Q: How does a binder grip a site that mixes charged and greasy side chains along its strands, beside an N-terminal stretch carrying both kinds of charge? The target is a glyoxalase/bleomycin resistance protein/dioxygenase, and the binder is an antibody Fv.

Target: MSEYRKTSLAPMLSVRQGKQALEFYKEALAAQVVECLENDGSVVARLSIQGAEFWIADESPDHKNFSPESLGGATTRMVLTVSDPDAFFDRAVAAGGKAIEPVKDQEYGWRLGRVMDPYGHHWEIGRPLT

Starting design: VH: QVQLQESGPGLVKPSGTLSLTCAVSGGLIAFFKDLTWVRQPPGRGLEWIGEIDNLEDTYYNPSLKSRVTISVDQSKSQFSLKLTSVTAADTAVYYCLRDGDISQAWGQGTLVTVSS VL: DIQLTQSPSSLSASVGDRVTITCRASQSSRYDLNWYQQKPGKAPKFLIFSASNLASGVPSRFSGGGSGTDFTLTISSLQPEDFATYYCQQTLQDSVTFGQGTKVEIK

Backbone model:
């Protein structure tokens, strides 16, 4: 009986402009490029924010992988838990993200803000207050 | 962008230990999925030796497992291969590589000869 | 371990020919099969991953197919720079294996 590698889960975000999006996430979220594949102007990339991984790819409508720009909104939002949510939020906005909710202490015990990136994906950036 | 370079002695005596290091640049070694050693005897095909993953778990070719050790030194951005009790059959070009899900980076290879 | 057998072991073809190389696995490798191109004196070049996906920068004349136990690499119109040895590799199991190689010679 074969043993397989550990189970993992990571989101893949569809965007319209994969090359530009890759540079945005590097600047805005201090993401490191772990892997990148580029063919015919399209990008697939695996990114890491302090060890937490996610993927980005140019949208692929033929496979029903649509960007928020194509759908008029996103079906999910990313929850980014970091030690300094104020610094991450400010960095994301400075790089071109739109502040949706400022970072503040929430009644449910989190310091949390919400930014929409230029590709229509939403990022809740925060940490528990304890 | 990520670059790998093998280094170590090119000549090893029979029954000795083959020791190689792979220096990694252009990326953080701790973020790579798998760091891998592959060898190729002159004029022959490719043989996977083993790998070490980002959790430092190791996986080895069963035919070599008793003689092989792969380890990582994150502070030096290096990983290494040790192969004990070598014979002439271990003469090969040794490659290190970073083996991702959708991409790879290979070293240029280094010939190691086992000869008295 | 999954053993891989390539065929043919070598072939000669003319520029412009369609070339097909097969890789047979001793048991299912699902889609976890890669292809590499190697020229003399050089490290292998990552060509195809997960049976059918082109690696970065690989010309579209290369394609991969199959799943389970039967896999193919196809060069739709052979070019002079395609003279090389080609290897398949399974990555399904913790123990990785390569095929024995197929040498492609240009007439």
């Amino acid at each position: 009986m074969s043993e397989y590698r550990k189970t993992s889960l990571a989101p893949m975000l569809s965007v319209r402009q994969g090359k530009q999006a890759l540079e945005f996430y590097k600047e805005a979220l201090a993401a490191q490029v772990v892997e990148c594949l580029e063919n015919d102007g399209s990008v697939v990339a695996r990114l890491s924010i302090q060890g937490a991984e996610f993927w980005i790819a140019d949208e692929s409508p033929d496979h029903k992988n649509f960007s928020p720009e194509s759908l008029g909104g996103a079906t999910t939002r990313m929850v980014l838990t970091v030690s300094d949510p104020d610094a991450f939020f400010d960095r994301a906005v400075a790089a071109g993200g739109k502040a949706i909710e400022p970072v503040k202490d929430q009644e449910y015990g989190w310091r949390l803000g919400r930014v929409m990136d230029p590709y229509g994906h939403h990022w809740e950036i925060g940490r528990p207050l304890t | 962008q990520v670059q790998l370079q093998e280094s170590g002695p090119g000549l090893v005596k029979p029954s000795g230990t083959l020791s190689l290091t792979c220096a990694v640049s252009g990326g953080l070694i701790a973020f790579f999925k798998d760091l891998t050693w592959v060898r190729q005897p002159p004029g022959r095909g490719l043989e996977w030796i083993g790998e070490i993953d980002n959790l430092e778990d190791t996986y080895y070719n069963p035919s070599l497992k008793s003689r092989v050790t792969i380890s990582v030194d994150q502070s030096k951005s290096q990983f290494s291969l040790k192969l004990t009790s070598v014979t002439a059959a271990d003469t090969a070009v040794y490659y290190c590589l970073r083996d991702g899900d959708i991409s790879q980076a290979w070293g240029q290879g280094t010939l190691v000869t086992v000869s008295s | 371990d999954i053993q891989l057998t390539q065929s043919p072991s070598s072939l000669s073809a003319s520029v412009g020919d369609r070339v097909t190389i097969t890789c047979r696995a001793s048991q299912s490798s699902r889609y976890d099969l890669n292809w590499y191109q190697q020229k003399p004196g050089k490290a292998p070049k990552f060509l195809i991953f997960s049976a059918s996906n082109l690696a970065s920068g690989v010309p579209s004349r290369f394609s991969g197919g199959g799943s389970g136990t039967d896999f193919t690499l196809t060069i739709s119109s052979l070019q002079p720079e395609d003279f090389a040895t080609y290897y398949c590799q399974q990555t399904l199991q913790d123990s990785v294996t390569f095929g024995q190689g197929t040498k492609v010679e240009i007439k």

A: It has to cover nonpolar surface while finding partners for the polar groups it buries. All structures and effects here come from computed predictions, not measurements. Numbering is sequential along each chain; H: and L: mark the binder's heavy and light chains, and target residues have no prefix.

Q: Does H:L28S with H:F31D bind better or worse than the start?

A: Better, by prediction, so it becomes the running best. Both CDR-H1 positions give up packing against Gln32: H:Ser28 has no lasting contact, and H:Asp31 only grazes Val34 and Arg46. Elsewhere, light-chain contacts with Tyr4 and Arg5 go, while H:Asp101 gains a salt bridge to Arg46. That bridge may help, but the contacts don't clearly explain the gain.

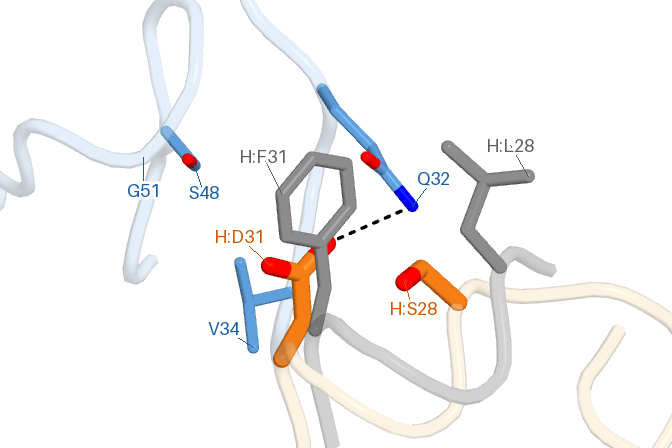
H:F31D and H:L28S, with old side chains gray, new ones orange, and target residues Gln32, Val34, Ser48 and Gly51 blue. In every panel, a dashed line is a polar contact in that particular model; the discussion ignores those that don't recur across predictions.

Q: Will the target be bound less tightly after H:D31L?

A: No, more tightly in the prediction, and the change is kept. Leucine rests against Gln32 and Val34, where aspartate made little contact. A nonpolar side chain probably suits this patch of strand, enough to outweigh H:Asp101 losing its packing on Trp55.

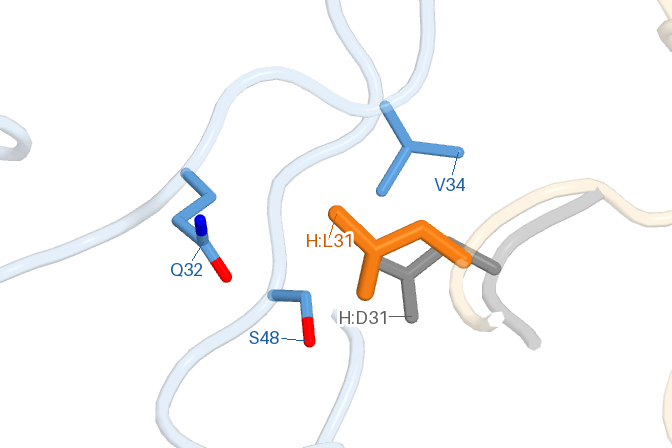
H:D31L beside Gln32, Val34 and Ser48.

Q: What's the binding outcome of H:D101P with L:L54G?

A: A predicted reduction, so neither is kept. In CDR-H3, proline lies against Glu35 and Trp55 but loses aspartate's bridge to Arg46 and its backbone hydrogen bond to Glu35. L:Gly54 retains the backbone bond to Asn39. Proline's lack of an amide hydrogen is a plausible cause, though this step doesn't separate the changes.

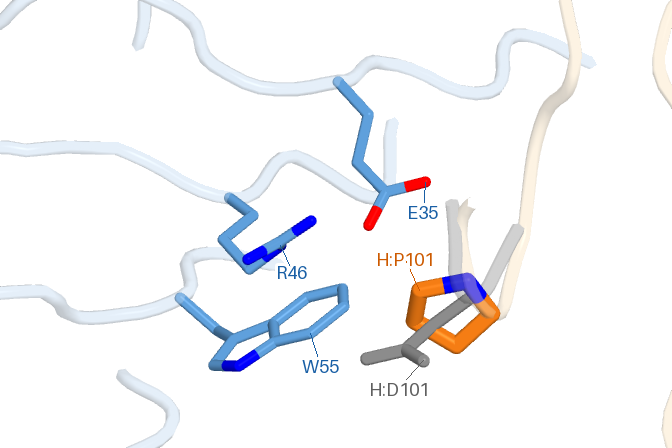
H:D101P beside Glu35, Arg46 and Trp55.

Q: Does H:I102H bind more tightly or more loosely than the running best?

A: Far more loosely, as modelled, and it is dropped. Isoleucine nestles among Glu35, Cys36, Leu37, Val44 and Trp55, with its backbone bonded to Glu35. The histidine variant can't be placed reliably, so its contacts are unknown. A polar ring presumably fits this largely hydrophobic patch poorly.

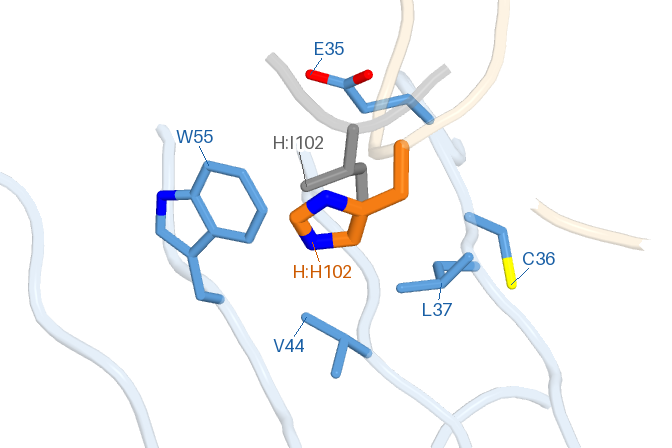
H:I102H laid onto the earlier design's pose, with Glu35, Cys36, Leu37, Val44 and Trp55.

Q: Is binding preserved with H:S103K and L:D94W?

A: No, predicted binding falls sharply, and the running best stands. H:Ser103 bonds to Glu35 through both backbone and side chain, while L:Asp94 lies against Glu3. No dependable arrangement emerges for the variant. Either larger side chain might crowd the interface.

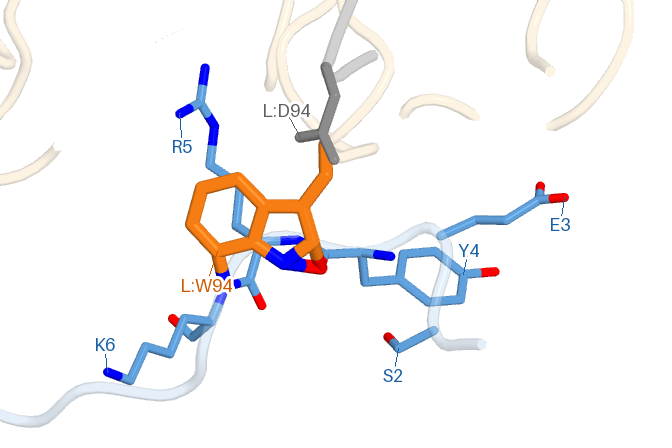
L:D94W beside Ser2, Glu3, Tyr4, Arg5 and Lys6.

Q: How do H:L31Y and L:S56K rate as a modification?

A: Harmful, most likely, by the prediction, so both are left behind. Tyrosine keeps Gln32 but trades Val34 for Ser48. In CDR-L2, lysine loses serine's hydrogen bond to the Glu38 backbone and merely brushes Leu37. Either loss could matter, and new light-chain bonds to Ser2 and Arg5 apparently don't compensate.

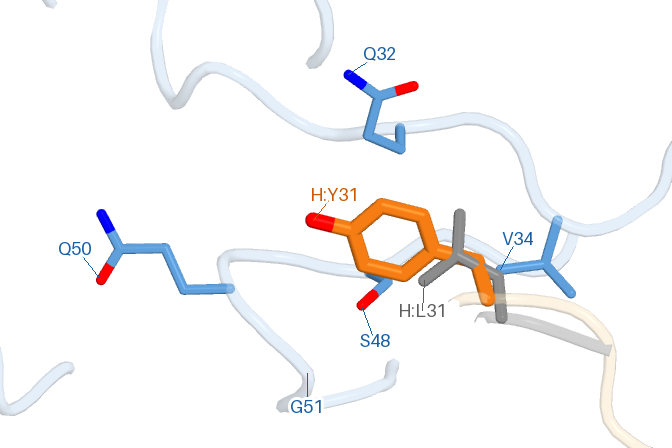
H:L31Y beside Gln32, Val34, Ser48, Gln50 and Gly51.

Q: I'm deciding whether to order H:D101I with L:D32P. Is it better or worse than the running best?

A: Far better in predicted binding, and both carry forward. H:Ile101 gives up the Arg46 bridge but keeps the backbone bond to Glu35, removes a negative charge near that glutamate, and packs against Glu3 and Trp55. In CDR-L1, L:Pro32 meets Tyr4, where aspartate had no stable partner.

The binder also shifts, with H:Lys33 bridging to Glu53 and both H:Asp34 and H:Glu51 bonding to Ser2. Less repulsion and more nonpolar contact are likely reasons, but neither change can take sole credit.

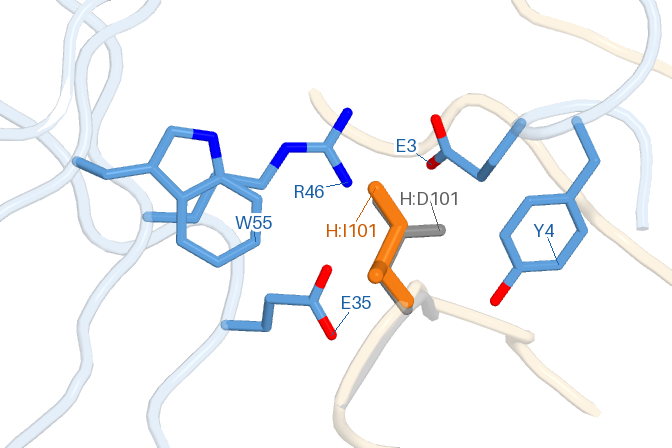
H:D101I beside Glu3, Tyr4, Glu35, Arg46 and Trp55.

Q: Is the target held less tightly after H:D34T and H:Y59R?

A: Yes, much less tightly in the prediction, so neither stays. H:Asp34 bonds to the backbone of Met1 and Ser2, whereas threonine hardly reaches Met1. H:Arg59 packs against Arg5 as tyrosine did and adds a bond to Ser2, but it puts two positive charges together. Salt bridges to Lys6 and Glu53 vanish, although one forms to Arg5. Lost anchoring and repulsion may both contribute.

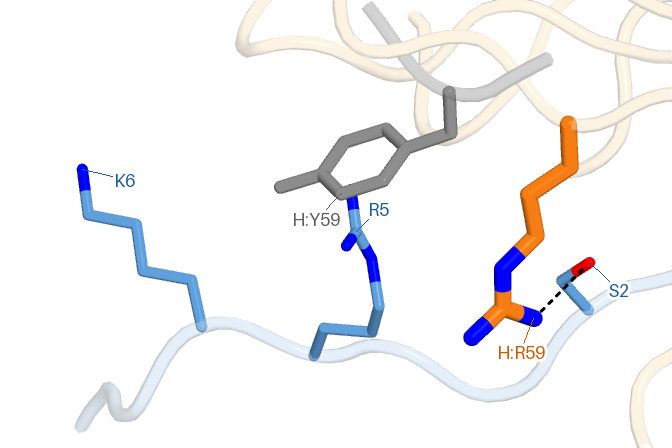
H:Y59R beside Ser2, Arg5 and Lys6.

Q: What comes of H:D53S with H:R98L?

A: A reduction in computed binding, leaving the running best unchanged. H:Asp53 pairs with Lys6, and H:Arg98 bonds to the Val34 backbone; neither replacement holds a contact. Bridges to Glu53 and Arg5 go too. These losses seem to outweigh any relief from removing a positive charge near Arg46.

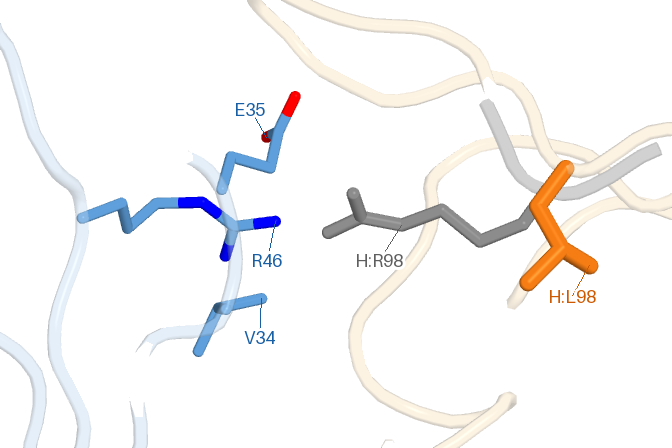
H:R98L beside Val34, Glu35 and Arg46.

Q: Do H:D99A and L:T91G make binding tighter or looser?

A: Looser, as predicted here, and the pair is set aside. Both original residues touch Met1, with H:Asp99 also bonding to its backbone, and both smaller replacements let go. The binder shifts, gaining a bridge to Arg46 but losing further bonds to Met1 and Ser2. A weakened hold on the N-terminus is the likely cost.

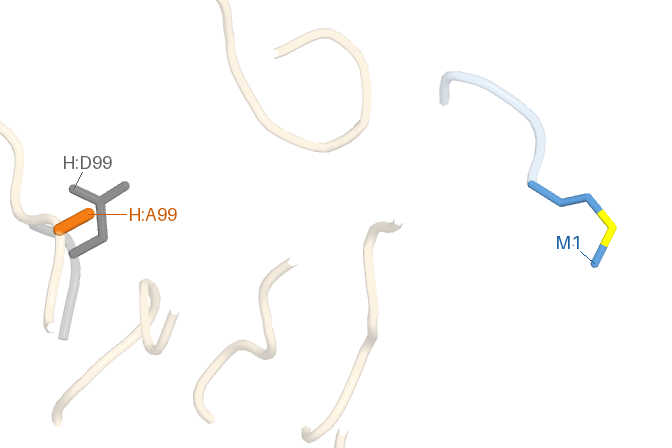
H:D99A beside Met1.

Q: Is binding preserved with L:T91G and L:L92D?

A: Preserved and improved, according to the prediction, making this the running best. In CDR-L3, glycine only skims Met1, where threonine packed; aspartate skims Arg5 as leucine did, and Met1 too. The gain may be indirect, since H:Glu51 adds a bond to the Met1 backbone and L:Arg30 one to the Tyr4 backbone. Because L:T91G appears in both steps, H:D99A looks the likelier culprit in the previous one, though it is never tried alone.

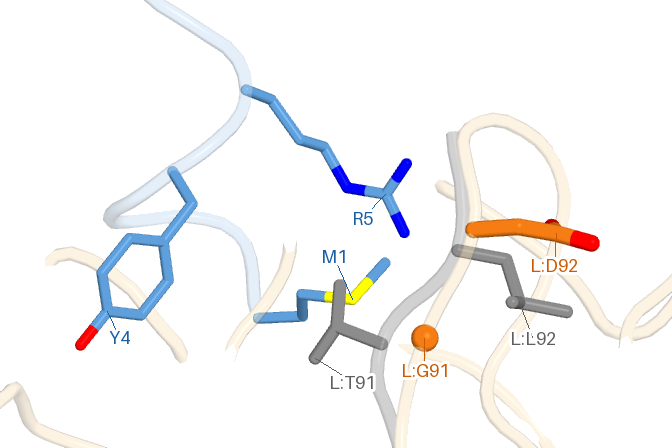
L:T91G and L:L92D beside Met1, Tyr4 and Arg5.

Q: How would you rate H:K33S with H:I102S?

A: Very harmful to predicted binding, so both are discarded. The changes remove the lysine that pairs with Glu53 and the isoleucine that covers the patch around Leu37, Val44 and Trp55. The variant has no trustworthy placement. Serine is probably too small and polar for that patch, but the lost charge pair could also count.

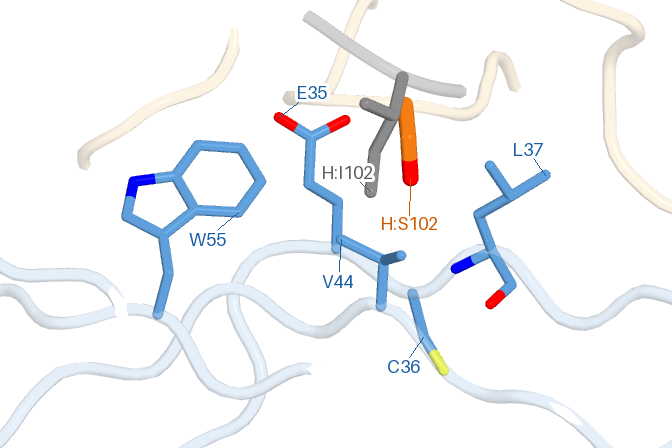
H:I102S laid onto the earlier design's pose, with Glu35, Cys36, Leu37, Val44 and Trp55.

Q: Does L:A55S bind better or worse than the running best?

A: Neither; it is expected to bind about the same, and alanine stays. Both residues sit at the fringe of Leu37 and Asn39, where an added hydroxyl seems to find little to do.

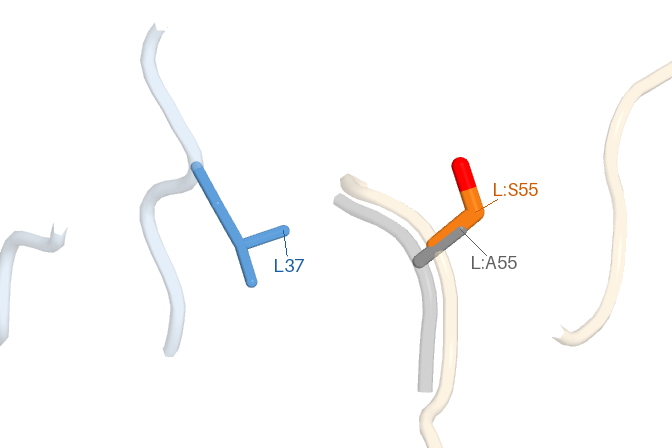
L:A55S beside Leu37.

Q: Will the target be bound less tightly after H:L31S and L:D92G?

A: Yes, less tightly as modelled, so the running best holds. H:Ser31 still touches Val34 and gains a backbone bond to Arg46, but loses Gln32. L:Gly92 remains as peripheral as aspartate. Meanwhile H:Lys33 leaves Glu3 and Glu53 for Ser2 and Tyr4. Reduced packing or that rearrangement could explain the drop.

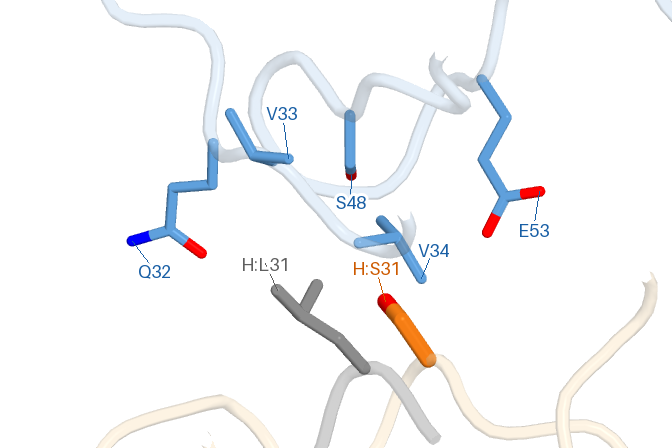
H:L31S beside Gln32, Val33, Val34, Ser48 and Glu53.

Q: What's the binding outcome of H:R98Y with L:F49W?

A: A large predicted reduction, and neither is adopted. H:Tyr98 loses arginine's contacts with Val34 and Glu35, and in the framework L:Trp49 loses phenylalanine's packing against Leu37. The Glu53 bridge also breaks, despite some new packing on Met1 and Ser48. The bulky rings may simply not fit.

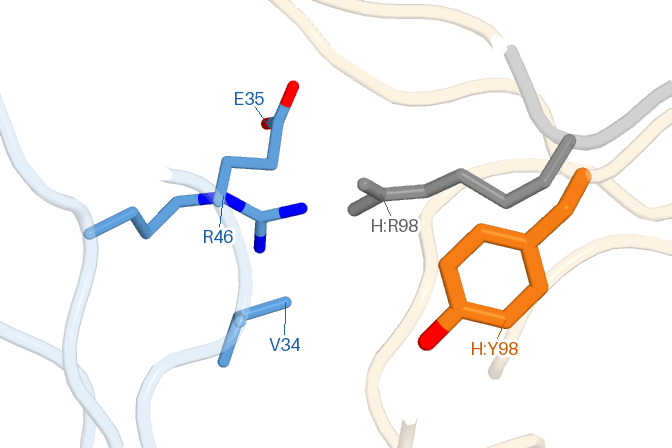
H:R98Y beside Val34, Glu35 and Arg46.

Q: Which design is best overall?

A: The one carrying H:L28S, H:F31L, H:D101I, L:D32P, L:T91G and L:L92D. It is predicted to bind far better than the start, with a confidently modelled interface.

Its sequence: VH: QVQLQESGPGLVKPSGTLSLTCAVSGGSIALFKDLTWVRQPPGRGLEWIGEIDNLEDTYYNPSLKSRVTISVDQSKSQFSLKLTSVTAADTAVYYCLRDGIISQAWGQGTLVTVSS VL: DIQLTQSPSSLSASVGDRVTITCRASQSSRYPLNWYQQKPGKAPKFLIFSASNLASGVPSRFSGGGSGTDFTLTISSLQPEDFATYYCQQGDQDSVTFGQGTKVEIK

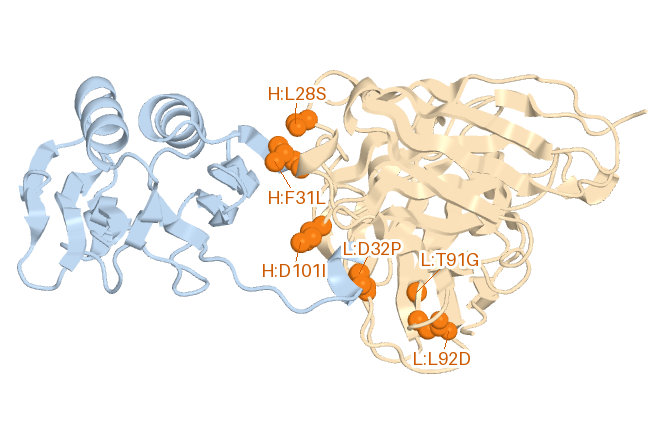
The whole final complex, with the target pale blue, the binder pale orange and side chains that differ from the start as orange spheres.

Q: What does this target want from a binder?

A: The predictions favor a nonpolar center held by hydrogen bonds. H:Ile101 and H:Ile102 cover Trp55, the latter also reaching Leu37 and Val44, and both join the small H:Ser103 in backbone bonds to Glu35. Around them, H:Leu31 packs against Gln32 and Val34, L:Phe49 against Leu37, L:Pro32 against Tyr4 and H:Tyr59 against Arg5.

They also favor acidic partners for the N-terminal stretch: H:Asp34, H:Glu51 and H:Asp99 for its backbone, H:Glu51 for Arg5, and H:Asp53 and H:Asp57 for Lys6. On the strands, H:Lys33 pairs with Glu53, while H:Arg98 and L:Ser56 bond to target backbone.

The things to avoid appear to be a polar replacement for H:Ile102, an acid or proline in place of H:Ile101, positive charge beside Arg5, and extra bulk where a contact already fits. Most of these lessons rest on paired changes; the firmest, from single changes, are leucine over aspartate at H:31 and isoleucine over histidine at H:102.